# Mutating a minibinder against the methyltransferase RsmD

The target was 16S rRNA (guanine(966)-N(2))-methyltransferase RsmD from Eubacteriales.

Target sequence: MAILRVISGSARGHKLKTPEGDSTRPTSDRVKESLFNILTPYIAGAHVLDLFAGTGNLGIEALSRGAEHVVFVDRSHVCFRIINENLEHTKLKDKATVIAGDVAGSIKKLHDQSKKFDIIFMDPPYNKNLVDDTINILTKNDIMKADGIIVAEMDIDDKVSERYGPFKLTRSRKYGDTVLAFYVKTDDI

Starting binder: ELKKYDAVAFNSKGKVVPATGTMEGDVLHLKLDGESFELKKDPKVKNVYEAEADGKKVYATIVEESEDVLTVYVRLKGKIFKIILKKVKQ

This is the structural model for those sequences.
């Protein structure tokens, strides 16, 4: 198992805990570095939502690189504990909210609270069409800022649409069997 | 030391807007679409700069593309501006 670590920013080099016995492959350093190069225009001062947050890998990297706040959502109580431990060890907890809950319910609650985000990550379990499902939930519960971006990590065999309501696919990057898909809000109403 | 730049700036829709930029030490003096900012380097996060406008923080990322070219990204009121600064040679 490769060691998960913060690549850049205020917590650079810090190792991140992962669940014991987890067979899920983490996002490689190469993929994460490429992702955050693409996100360069969005990160500084950003409000970020990390759906299916797992260890908090992506949200913590965003905080380290200057995001203002991250909301982490994962239904797993193990992941909830690990995210909090990683936030304590990186000294980033004061800029974080961690929700132990299902993604669909959490999106609806955030929408009801009038929350809006500059960056929305989603890294659901592969091969369950959860990217498609989650983006559809976001079309009905719009919590994305006008110049915001959705980043979806998925398996090469997962299928997504080029458009979901106001969200348009603008970029797709392949890394072996992993795809990063990028959606932005269009001006169409 | 004062570094002067020729500036090309784009609003979030890709339209050209007026901009000027000069770097004085670690402070970027940026005028962007009629607003002026004193963007100071963040002490903890490299390439991140901060200014205060109307009592609120404004964040920018400065990317050194080469010795003579900077790209600046600034979020203002939820909209992202891109500024390309090309150093004026003396």
């Amino acid at each position: 198992m490769a060691i998960l670590r913060v690549i850049s920013g205020s917590a650079r080099g810090h190792k991140l805990k992962t669940p014991e016995g987890d067979s899920t492959r983490p996002t490689s350093d190469r993929v994460k570095e490429s992702l955050f190069n693409i996100l360069t225009p969005y990160i500084a001062g950003a409000h970020v939502l990390d759906l299916f947050a797992g260890t908090g890998n992506l949200g913590i990297e965003a905080l380290s690189r200057g995001a203002e706040h991250v909301v982490f959502v994962d239904r797993s109580h193990v992941c909830f504990r690990i995210i909090n431990e990683n936030l304590e060890h990186t000294k980033l907890k004061d800029k974080a909210t961690v929700i132990a809950g299902d993604v669909a319910g959490s999106i609806k609650k955030l929408h009801d609270q009038s929350k809006k985000f500059d960056i929305i990550f989603m890294d659901p379990p592969y091969n369950k069409n959860l990217v498609d499902d989650t983006i559809n939930i976001l079309t009905k519960n719009d919590i994305m800022k006008a110049d915001g971006i959705i980043v979806a990590e998925m398996d090469i065999d997962d299928k997504v649409s080029e458009r979901y309501g106001p969200f348009k696919l603008t970029r797709s990057r392949k890394y072996g069997d992993t795809v990063l898909a990028f959606y932005v809000k269009t001006d169409d109403i | 030391e004062l570094k002067k730049y020729d500036a090309v700036a784009f609003n979030s829709k890709g339209k050209v807007v007026p901009a000027t930029g000069t770097m004085e030490g670690d402070v970027l003096h940026l005028k962007l679409d009629g607003e002026s900012f004193e963007l100071k380097k963040d002490p903890k996060v490299k390439n991140v700069y901060e200014a205060e406008a109307d009592g609120k923080k404004v964040y920018a990322t400065i990317v050194e593309e080469s010795e003579d070219v900077l790209t600046v990204y600034v979020r203002l009121k939820g909209k992202i501006f891109k500024i390309i600064l090309k150093k004026v040679k003396q």

All structures and binding outcomes here were computed, and none was tested experimentally.

## Trial 1

In simulations, A60P/Y73R bound far less favorably than the starting design. Binder Y73, on strand 7, had rested against target T40 and P41, while A60 only grazed target A44. The variant could not be placed reliably. Losing the aromatic ring may have hurt, as may putting proline into strand 6.

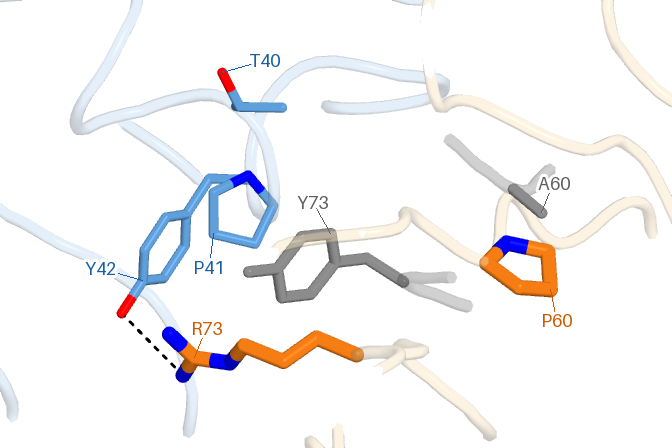
Y73R and A60P near target T40, P41 and Y42, with old side chains gray, new ones orange and target residues blue. Here and below, any dashes link polar atoms that lie close in one sampled model; some don't hold up in repeat predictions, and the text doesn't count them.

## Trial 2

R75W/I80P was expected to make binding much weaker, and no dependable pose emerged. Binder R75, on strand 7, had hydrogen-bonded to the backbone of target Y42 and A44 and formed a salt bridge with D118. Binder I80, on strand 8, had touched target P41 and Y42 and made a backbone hydrogen bond to D147. Tryptophan has no charge and proline no backbone NH, so either could be responsible.

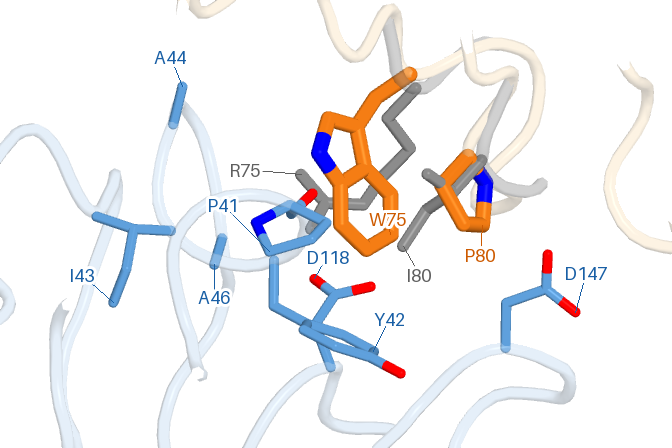
R75W and I80P laid onto the earlier pose, near target Y42, A44, D118 and D147.

## Trial 3

Under S12Y/R75L, the predicted interface became far weaker, again without a trustworthy pose. Leucine cannot supply the hydrogen bonds or charge of binder R75. However, a bulky tyrosine at loop position 12, where serine had brushed target D147, may also have interfered.

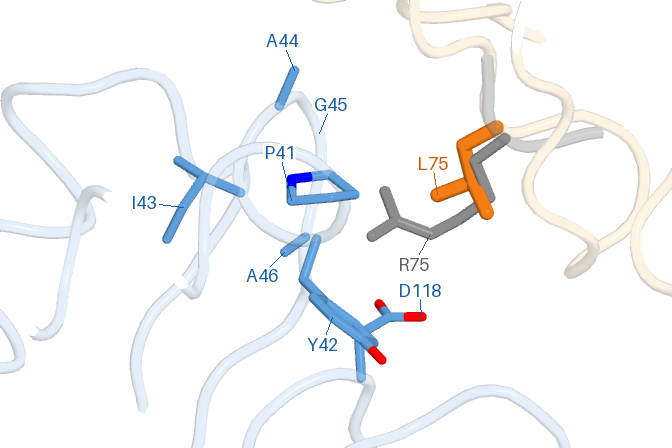
R75L near target Y42, A44 and D118.

## Trial 4

After Y59A/K79R, predicted affinity was higher, and this became the working design. On binder strand 6, Y59 had contacted target A44 and G45 and hydrogen-bonded to E68. Alanine kept only the A44 contact, but binder K57 now formed a salt bridge with target E68. On strand 8, R79 made a salt bridge with target D147, which lysine had hardly reached. The new charge pairs plausibly outweighed the lost tyrosine contacts, though neither mutation can be credited alone.

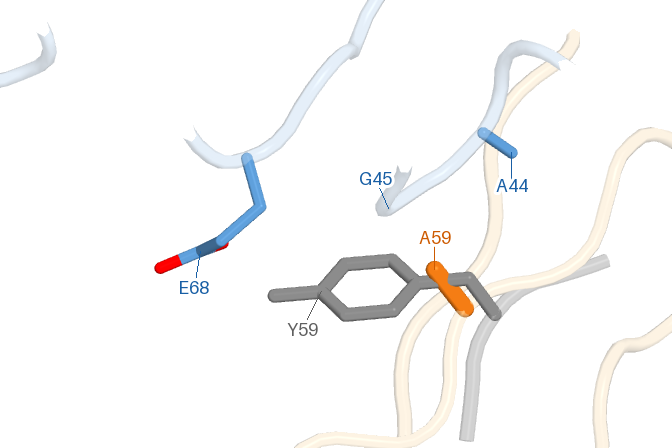
Y59A beside target A44, G45 and E68.

## Trial 5

With T20E/E50R/I80L/I83V applied, modelled binding strengthened, and all four mutations joined the working design. On binder strand 5, R50 hydrogen-bonded to the backbone of target G66, where glutamate had made no lasting contact, although this brought a like charge near target K95. Binder L80 kept the contacts with target Y42 and D147 but lost P41, and binder R75 gained contact with target G45. Positions 20 and 83 stayed off the interface. The new hydrogen bond is a plausible, unisolated source of the gain.

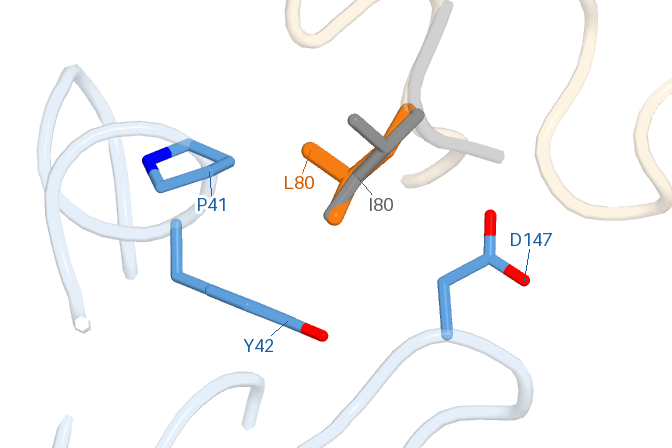
I80L beside target P41, Y42 and D147.

## Trial 6

In simulations, H29Y/K87R bound about as favorably as the working design and was not kept. Neither binder position, on strands 3 and 8, steadily touched the target before or after. Binder R75 lost its contact with target G45, apparently at little cost.

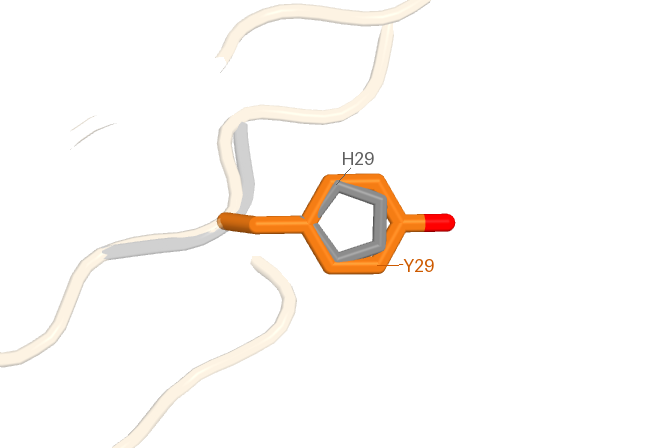
H29Y, with no target residue close enough to draw.

## Trial 7

There was reason to expect much weaker binding from K13N/T61I/R75M/G78K, whose placement was uncertain. Binder K13, in a loop, had formed a salt bridge with target D187, while T61 and G78 had been marginal contacts. Methionine approaches arginine's length but lacks its charged tip, so the variant gave up the cations facing both target D118 and D187.

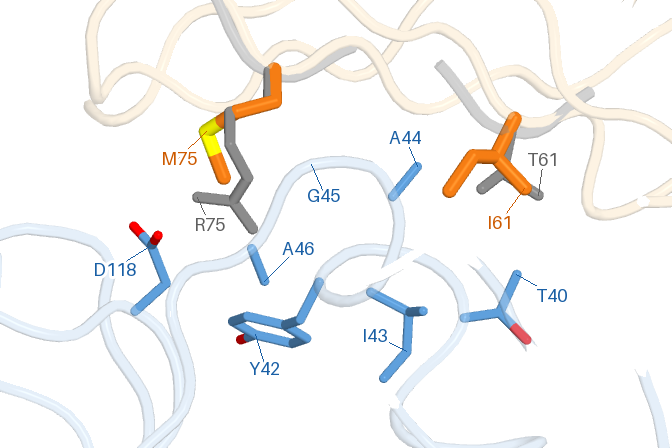
R75M and T61I laid onto the earlier pose, near target T40, Y42, A44 and D118.

## Trial 8

Under V45I/K56L/A59R/R79N, the modelled interface became much weaker. Binder loop residue 45 moved from target R65 to A44 and G45, and R59 hydrogen-bonded to the backbone of target A44. Position 56 stayed out of contact. N79 lost the salt bridge to target D147, and binder S12, V48 and R50 lost their contacts with target D147, A44 and G66, respectively. The pattern suggests a shifted binder whose new contacts did not repay the losses.

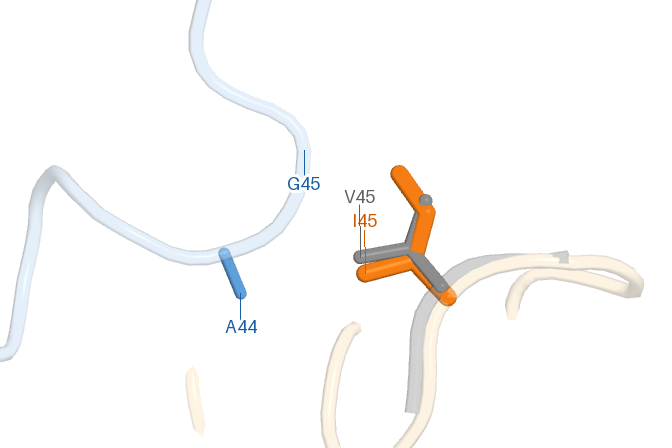
V45I near target A44 and G45, with the old binder laid onto the new pose.

## Trial 9

After S12A/K41A, predicted affinity was about the same, so the working design stood. Binder S12 had hydrogen-bonded to target D147 in the working design, whereas alanine simply rested against it. Position 41 made no steady contact either way. Among other shifts, binder V63 picked up target T40 and P41 while binder Y73 let go of T40. The serine hydrogen bond looked dispensable.

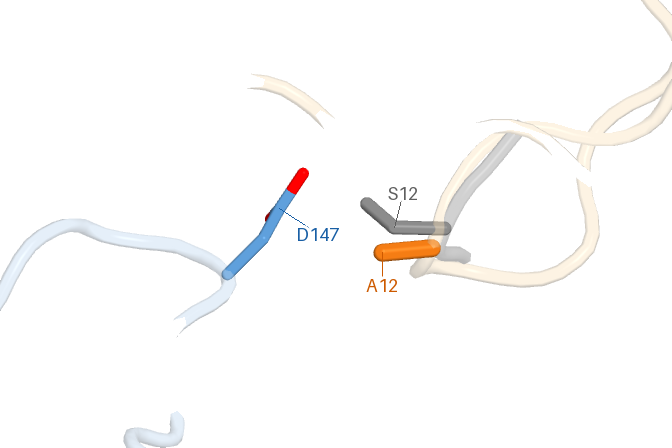
S12A beside target D147.

## Trial 10

When V45A/T61V/R75I/R79K was applied, predicted binding weakened sharply, leaving no credible pose. The binder had lost the valine lying against target R65 and the arginines paired with target D118 and D147, while position 61 had been peripheral. Isoleucine's inability to make the polar contacts of R75 probably contributed.

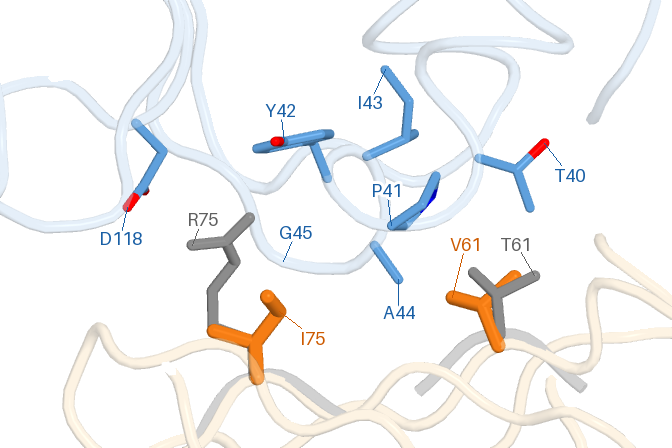
R75I and T61V laid onto the earlier pose, near target T40, Y42, A44 and D118.

## Trial 11

In simulations, V45D/V48I/K57H/A59G bound far less favorably than the working design. Binder D45 left target R65 and only skimmed G9 and S10, while I48 moved from target A44 to R65. Binder H57 lost the salt bridge to target E68, and G59 no longer touched target A44. Although binder R75 was retained, it evidently could not make up for disruption along this side of the interface.

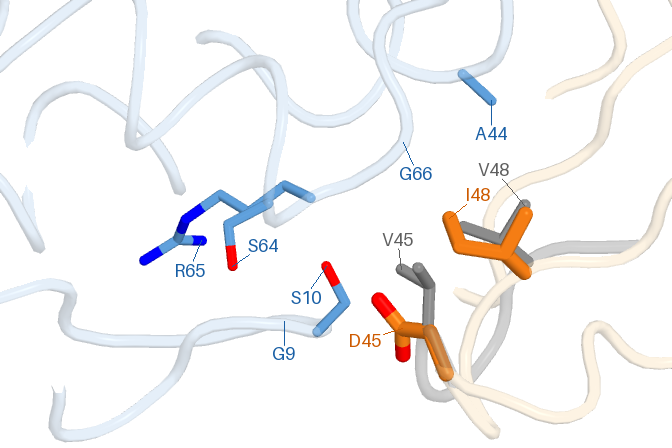
V45D and V48I near target G9, S10, A44 and R65.

## Trial 12

S12A/V72A was expected to make binding neither stronger nor weaker, and it was not adopted. Binder A12 again traded the hydrogen bond to target D147 for simple contact, and position 72 on strand 7 never engaged the target. This supported the view that the serine hydroxyl adds little.

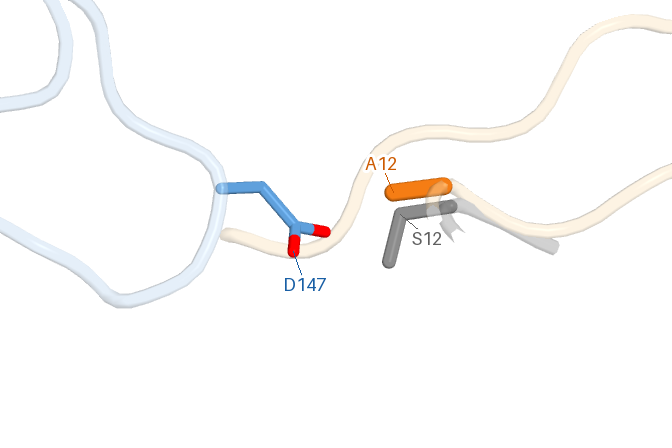
S12A next to target D147.

## Trial 13

Under R79K/L80K, the predicted interface became weaker. Binder K79 lost the salt bridge and scarcely reached target D147, echoing the starting design. Binder K80 preserved leucine's contacts with target Y42 and D147, including the backbone hydrogen bond, while binder R75 lost target G45. Arginine's longer reach and broader charged group at 79 may explain the difference, although a cost from lysine at 80 cannot be excluded.

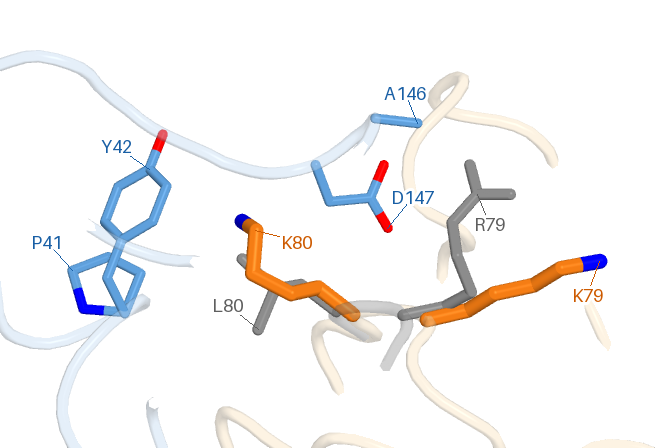
L80K and R79K near target P41, Y42 and D147.

## Trial 14

After V48L/K57A/A59V/R75N, predicted affinity was much lower. Binder N75, short and neutral, lost the hydrogen bonds to the target backbone and the salt bridge to D118. Binder A57 still touched target E68 but could not pair with its charge. Binder L48 moved from target A44 to G66, and V59 added target G45. Binder K44, V45 and R50 also lost contacts, so modest nonpolar gains apparently could not replace the polar network.

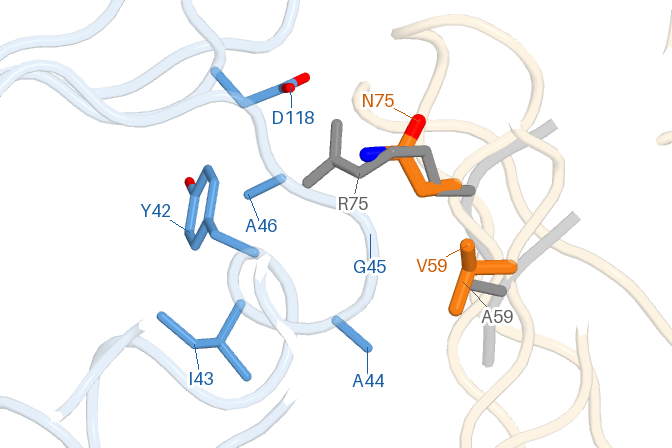
R75N and A59V near target Y42, A44, G45 and D118.

## Trial 15

With K13Y/Y73I/R75Y/R79K applied, modelled binding weakened greatly and the pose was unresolved. These mutations replaced the binder's salt-bridge partners for target D187, D118 and D147, along with the ring over target T40 and P41. No single loss could be blamed.

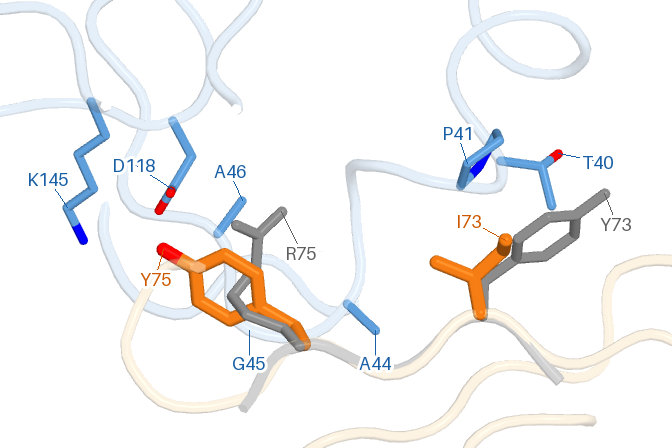
R75Y and Y73I laid onto the earlier pose, near target T40, P41, A44 and D118.

## Trial 16

In simulations, R75S/L80Y bound far less favorably than the working design. Binder S75 made only glancing contact with target A44. Binder Y80 kept the contacts with target Y42 and D147 and added a hydrogen bond to D118. That neutral bond was apparently no substitute for arginine, which had tied target D118 to the backbone of Y42 and A44.

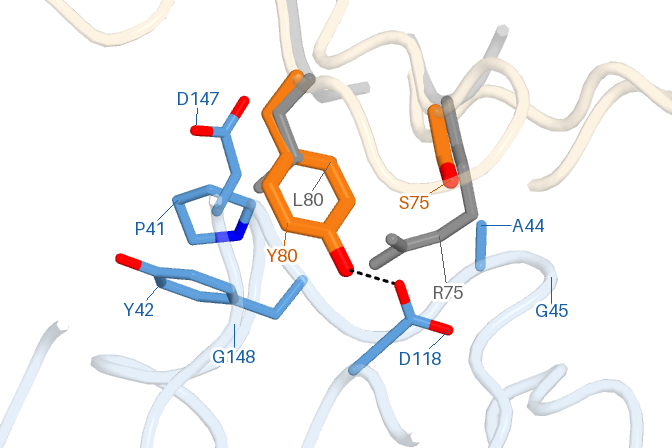
L80Y and R75S near target Y42, A44, D118 and D147.

## What the predictions favor

The best design came from trial 5 and carried T20E/E50R/Y59A/K79R/I80L/I83V. It had a confidently modelled interface and was predicted to bind better than the start.

Final binder: ELKKYDAVAFNSKGKVVPAEGTMEGDVLHLKLDGESFELKKDPKVKNVYRAEADGKKVAATIVEESEDVLTVYVRLKGRLFKVILKKVKQ

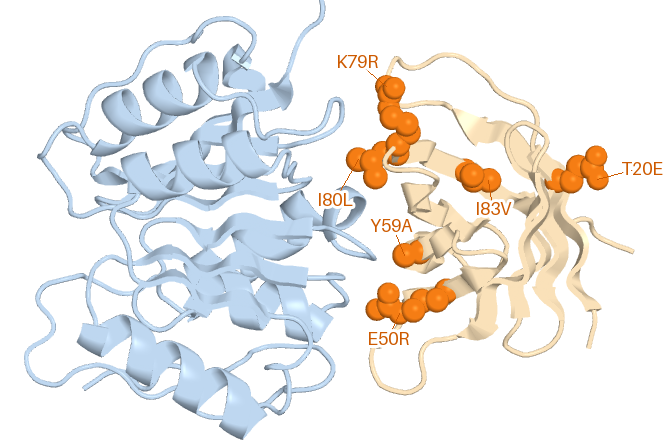
The final complex, with the target pale blue, the binder pale orange and side chains that differ from the start as orange spheres.

The predictions favor positive side chains that reach this target's acidic residues and exposed backbone. The strongest case is binder R75, which linked target Y42, A44 and D118. Every variant lacking it fared far worse, although it was never mutated alone. Binder R79 facing target D147, K57 facing E68, K13 facing D187 and R50 facing the G66 backbone completed that network.

Between these charges, the models favor compact nonpolar contacts: binder V48 and A59 against target A44, V45 against target R65, and L80 against target Y42, with its backbone bonded to D147. Binder Y73 supplied an aromatic ring over target T40 and P41. Position 12 accepted serine or alanine, and the mutations tried at 29, 41, 72 and 87 made little difference.

On this combined evidence, the predictions argue against neutral replacements for binder R75 or K57, shortening R79, putting proline in the contacting strands, and reshaping positions 45, 48 and 59 together.